Student: The target is a bacterial DUF2442 domain-containing protein.

Target sequence: MESVIQVLPKDNYKLELWFDTGEHRLFDMSPYLNKGVFIKLKDRALFDQAYVGLGTVCWPGELDVAPETLYDRSTALG

Starting binder: SEERRVSYYVELVAEELRKRGVEVSDEVREVIREAAKRVLAKEPNAEDYIVQRIFRKVVQIALSTLGLPQ

Computed backbone of the complex, before any changes:
Amino acid sequence: MESVIQVLPKDNYKLELWFDTGEHRLFDMSPYLNKGVFIKLKDRALFDQAYVGLGTVCWPGELDVAPETLYDRSTALG
Amino acid sequence: SEERRVSYYVELVAEELRKRGVEVSDEVREVIREAAKRVLAKEPNAEDYIVQRIFRKVVQIALSTLGLPQ
């Protein structure tokens, strides 16, 4: 299972992700910002509080994204 | 896939139980696996989010099945 070990929020609701595989990837969160609970993440102050928990990306308020989604729908950066 | 998601929660919960001092035998892992399958069957559209909620429920069910305190 590809697990996130580091996250860095970027402009335009993108996340830089480092996985335990050694991979560095970019994930675009913007397609998800109209889906229910994720609407809150349009707030940059909240979005910028992204952190690693449970091998994935979490935000305060019990917001998270499944690690399978992060890995399968991100793009390689290098 | 369902198998990939079940395996993900088995490893997370196994590590949590180890942190609590529980020896995670093959029997304990099977308890966790059945708990994960049960929780995931009741959470439609869980693929994209609610990882923290599912994790907590699987831990709760596994500890209860093993007769251990929450």

Tutor: All structures here are computed models, and the binding outcomes are predictions drawn from them, not measurements.

Student: What does Y8W do in the binder?

Tutor: It scores about level with the starting design, which remains the parent sequence. In helix 1, Y8 rests against target M1 and P67 and hydrogen-bonds to the L54 backbone. Tryptophan also covers target L54 and G55 and bonds to S3 instead, apparently an even trade.

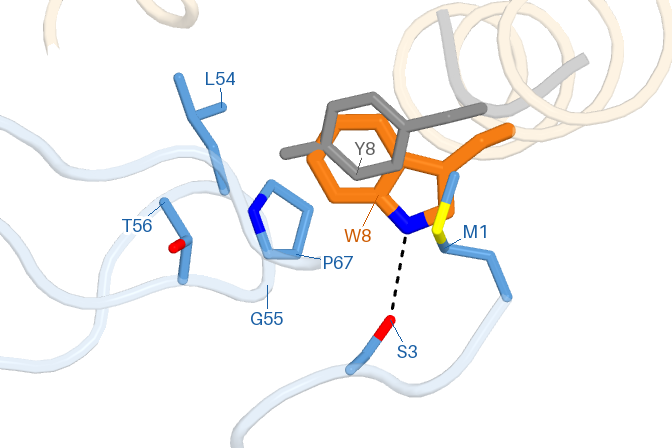
Y8W, old side chain gray and new orange, with target M1, S3, L54 and P67 in blue. These views use one predicted model apiece and draw its polar contacts as dashes; the text counts only contacts that most of the models share.

Student: And V31I/A46G/Y49F?

Tutor: Predicted affinity is essentially unchanged, so none is kept. Binder positions 31, in helix 2, and 46, in a loop, make no lasting target contact. At loop position 49, tyrosine meets target F38, while phenylalanine also reaches Y32 and V65, without a net benefit in this combination.

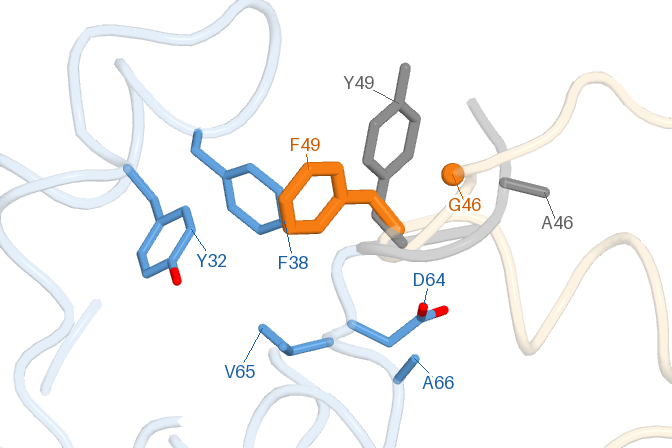
Y49F and A46G with target Y32, F38 and V65.

Student: How about R4L?

Tutor: It roughly ties with the parent sequence, and R4 stays. This helix 1 arginine forms salt bridges with target E2, E68 and D72, whereas leucine only grazes M1. Those bridges may contribute little, as is common when water competes for charged groups.

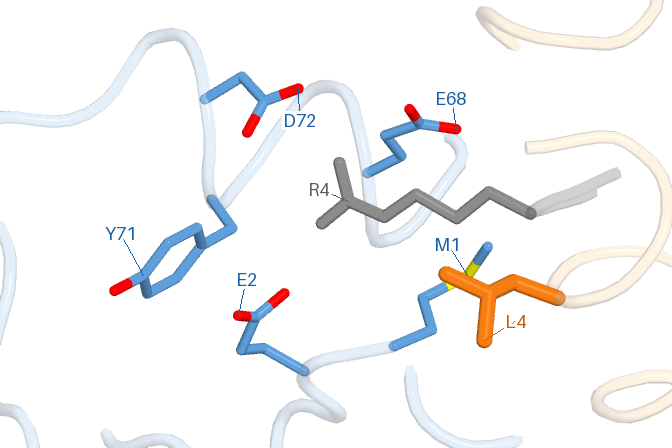
R4L with target M1, E2, E68 and D72.

Student: What happens with Y8K?

Tutor: It is predicted to weaken binding and is dropped. The variant cannot be placed reliably on the target, so its contacts are unknown. Since tryptophan is tolerated, the surface at target M1 and P67 probably prefers an aromatic ring to a flexible, charged chain.

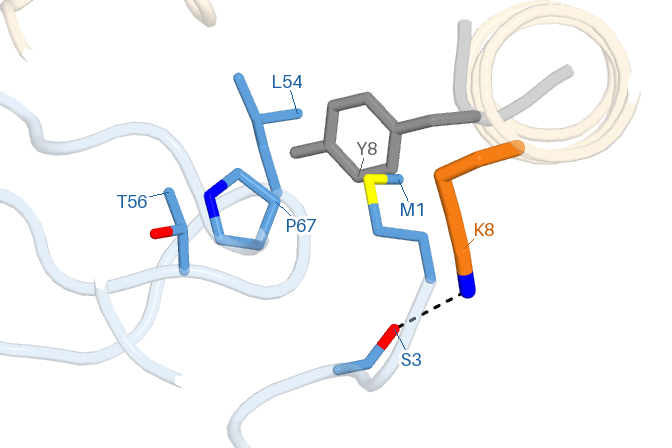
Y8K with target M1, L54 and P67.

Student: And V51F?

Tutor: That is a predicted loss, so valine stays. In helix 3, V51 nestles against target L54, D64 and A66, with its backbone bonded to D64. The variant has no dependable modeled arrangement; a phenyl ring may be too bulky here.

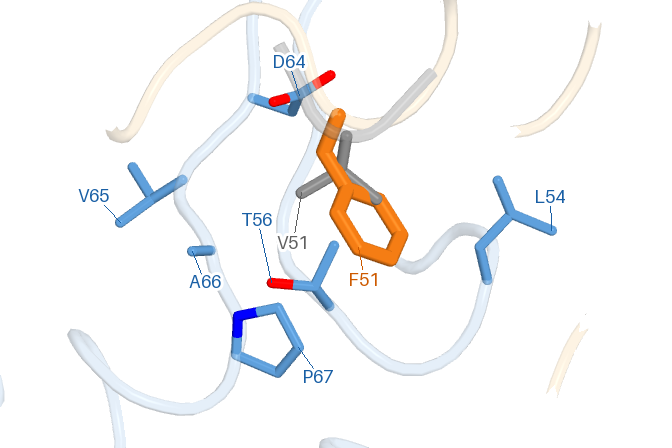
V51F with target L54, D64 and A66.

Student: What about V6I?

Tutor: The prediction hardly moves, and the substitution is left out. Neither side chain at this helix 1 position consistently reaches the target.

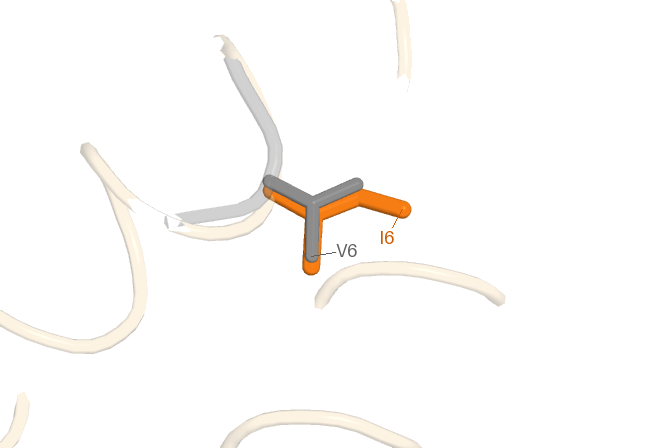
V6I, with no target residue near enough to draw.

Student: How does L12V fare?

Tutor: It is expected to enhance affinity, and this variant becomes the parent sequence. In helix 1, L12 leans on target L54, which the shorter valine only brushes. Binder V51 and Q52 also lose their packing against that leucine. The contacts alone don't explain the gain, though relief of crowding is possible.

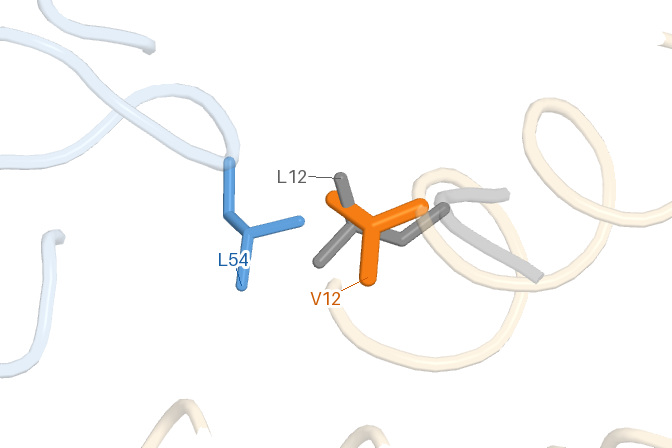
L12V with target L54.

Student: What comes of S1Y/R5K/D48Q?

Tutor: It scores on a par with the parent sequence, which is retained. Binder position 1 loses its backbone hydrogen bond to target E68, and K5 replaces R4 as that glutamate's salt-bridge partner. Loop residue Q48 keeps the backbone bond to target A66 but gives up aspartate's links to T69 and R73. These changes may offset one another, or each may matter little.

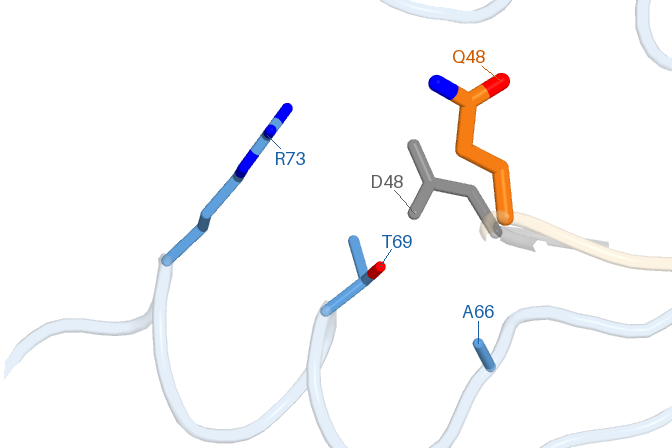
D48Q with target A66, T69 and R73.

Student: And P44D/I50L/F55L?

Tutor: No real change is predicted, and none carries forward. Binder loop position 44 has no stable target contact either way. Position 50 bonds to target D64 through its backbone, which leucine can equally do. In helix 3, L55 covers target L54 as phenylalanine does, suggesting that a ring is optional there.

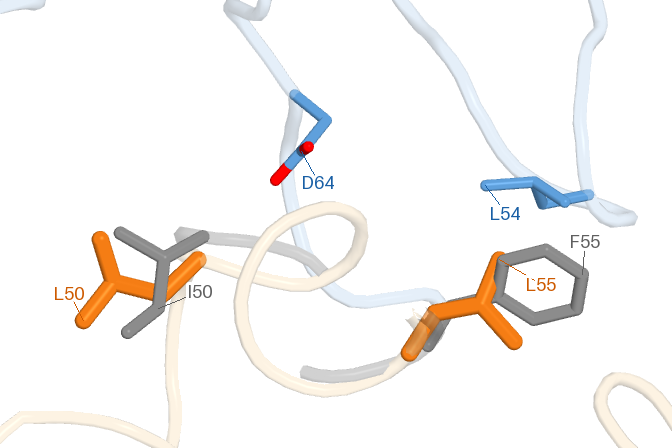
I50L and F55L with target L54 and D64.

Student: What does E47G do?

Tutor: It scores far below the parent sequence and is discarded. Loop residue E47 only skims target A66, and the variant yields no trustworthy complex, so contacts don't account for so large a drop. Glycine might loosen the loop that presents the neighboring backbone to the target.

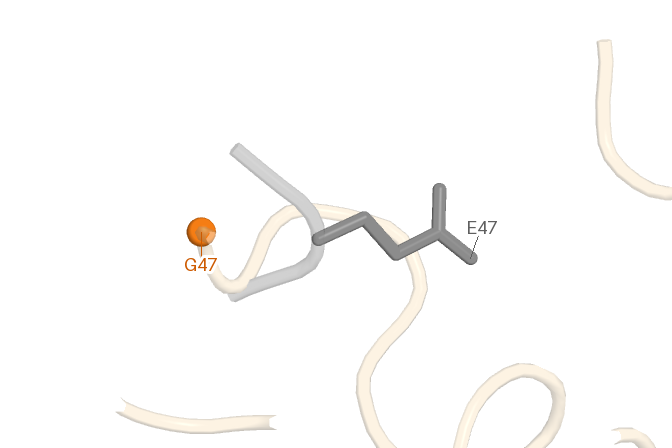
E47G laid onto the parent sequence's pose, with no target residue near enough to draw.

Student: How about Y49H?

Tutor: It comes out about even and is not adopted. Histidine keeps tyrosine's contact with target F38 and adds V37, so this patch seems to accept different rings.

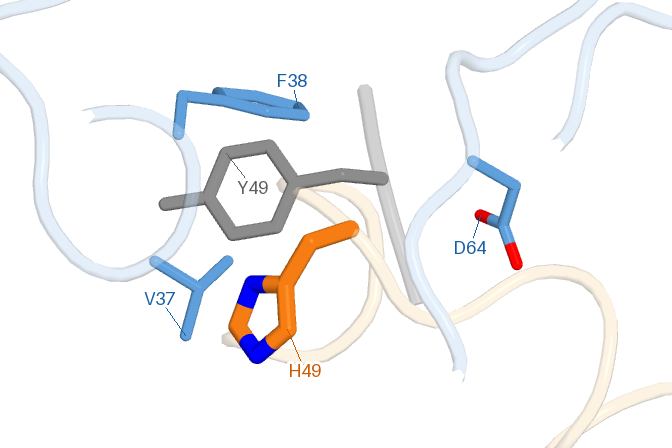
Y49H with target V37 and F38.

Student: And S7E/Y49F/I50G?

Tutor: That is a large predicted gain, and all three enter the parent sequence. Binder F49 extends beyond target F38 to Y32, K35 and V65, a largely nonpolar setting suited to a ring without a hydroxyl. G50 preserves the backbone bond to target D64, binder D48 gains packing against target T69, and position 7 in helix 1 stays out of steady contact.

No substitution can take the credit alone. Y49F makes similar contacts in the earlier, neutral combination, so the surrounding sequence probably matters. Perhaps glycine at 50 lets the loop settle with less strain.

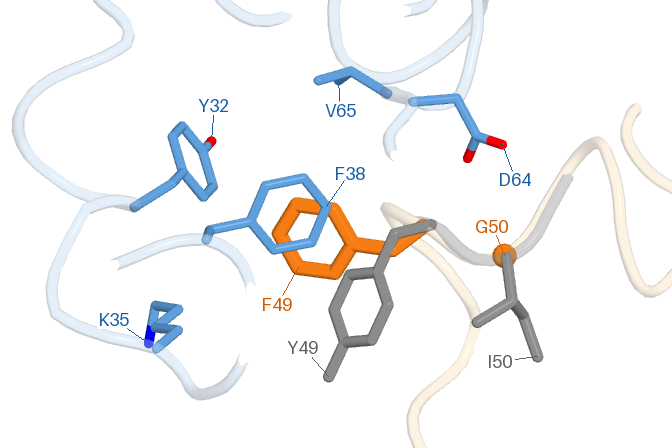
Y49F and I50G with target Y32, K35, F38, D64 and V65.

Student: What about F55R?

Tutor: It is expected to reduce affinity, so F55 remains. Arginine still lies against target L54, but a charged group is probably a poorer partner for leucine. Elsewhere, binder D48 loses its packing against target T69, and new links from binder R5 and E47 to target E68 and T69 do not rescue the variant.

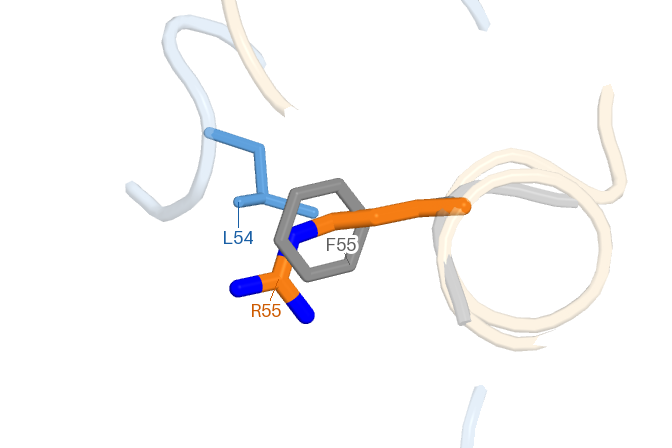
F55R with target L54.

Student: How does D48E compare?

Tutor: It comes out ahead in the prediction and joins the parent sequence. The backbone bond to target A66 persists, while the longer side chain exchanges target T69 and R73 for a salt bridge with K35. That extra reach may be the advantage, although other contacts shift too. Binder R5 pairs with target E68, the binder's E47 backbone bonds to target T69, and binder F49 trades target Y32 for V37.

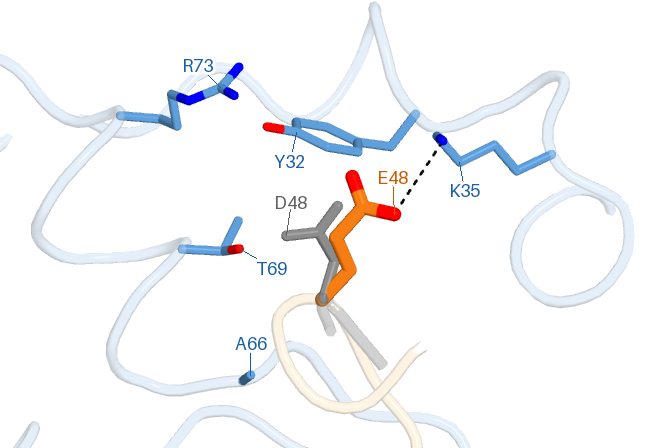
D48E with target K35, A66, T69 and R73.

Student: And A46G/E47P/S64E?

Tutor: It is predicted to weaken binding and is set aside. Binder E47 lies against target E68 and makes a backbone bond to T69; proline, which has no amide hydrogen, loses both and just grazes A66. The bridge from binder E48 to target K35 also disappears. G46 loses alanine's faint contacts, while binder position 64, in helix 3, has no steady contact either way. A distorted loop is plausible, but proline's share is not isolated.

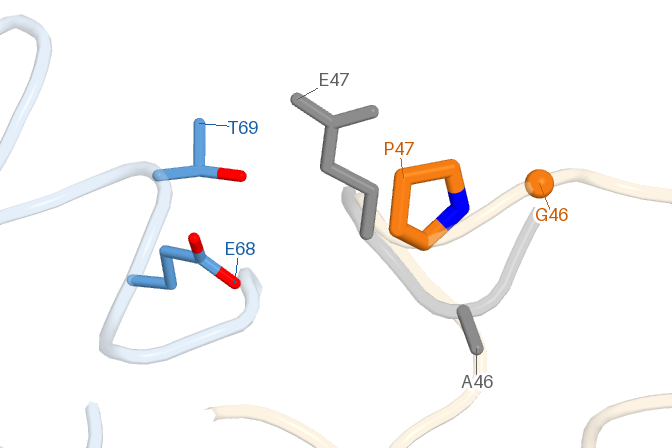
E47P and A46G with target E68 and T69.

Student: What does R4K give?

Tutor: Predicted binding is much the same, so arginine stays. Lysine loses the salt bridge to target E2 and scarcely reaches M1, again suggesting that this position contributes little.

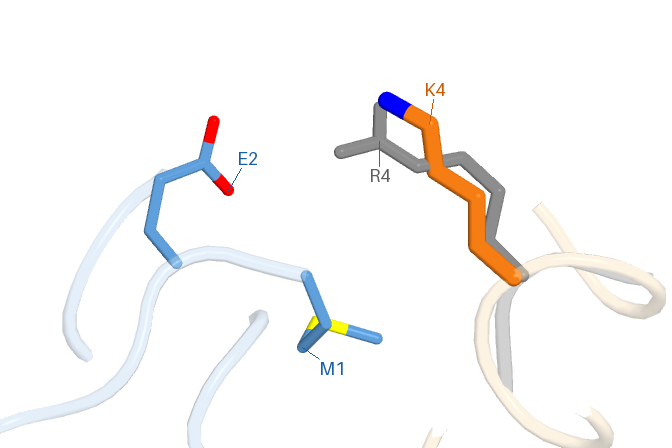
R4K with target M1 and E2.

Student: Which design is best overall?

Tutor: The one carrying S7E/L12V/D48E/Y49F/I50G, which scores far above the start and has a confidently modeled interface.

Its sequence: SEERRVEYYVEVVAEELRKRGVEVSDEVREVIREAAKRVLAKEPNAEEFGVQRIFRKVVQIALSTLGLPQ

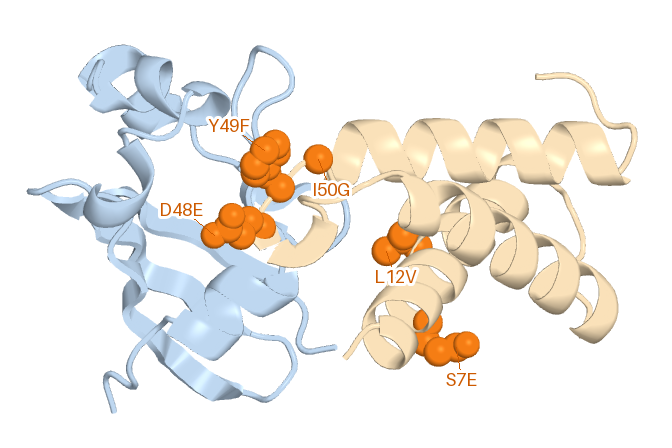
The final complex, with the target pale blue, the binder pale orange and side chains that differ from the start as orange spheres.

Student: So what does this target want from a binder?

Tutor: The predictions favor an interface built on binder residues 47 to 52, whose backbone hydrogen-bonds to target D64, A66 and T69. They favor glutamate at 47, glutamate at 48 reaching target K35, and a ring at 49 against target F38, best as phenylalanine alongside G50 and E7. Compact valine suits 51. Binder Q52 bonds to target L63 and D64, and binder R56 pairs with target E62, though neither is varied.

Around target L54, the models prefer an aromatic residue at binder position 8, valine over leucine at 12, and a nonpolar side chain at 55. Salt bridges from position 4 appear dispensable. The predictions argue against lysine at 8, arginine at 55, a bulky ring at 51, and glycine, or possibly proline, at 47.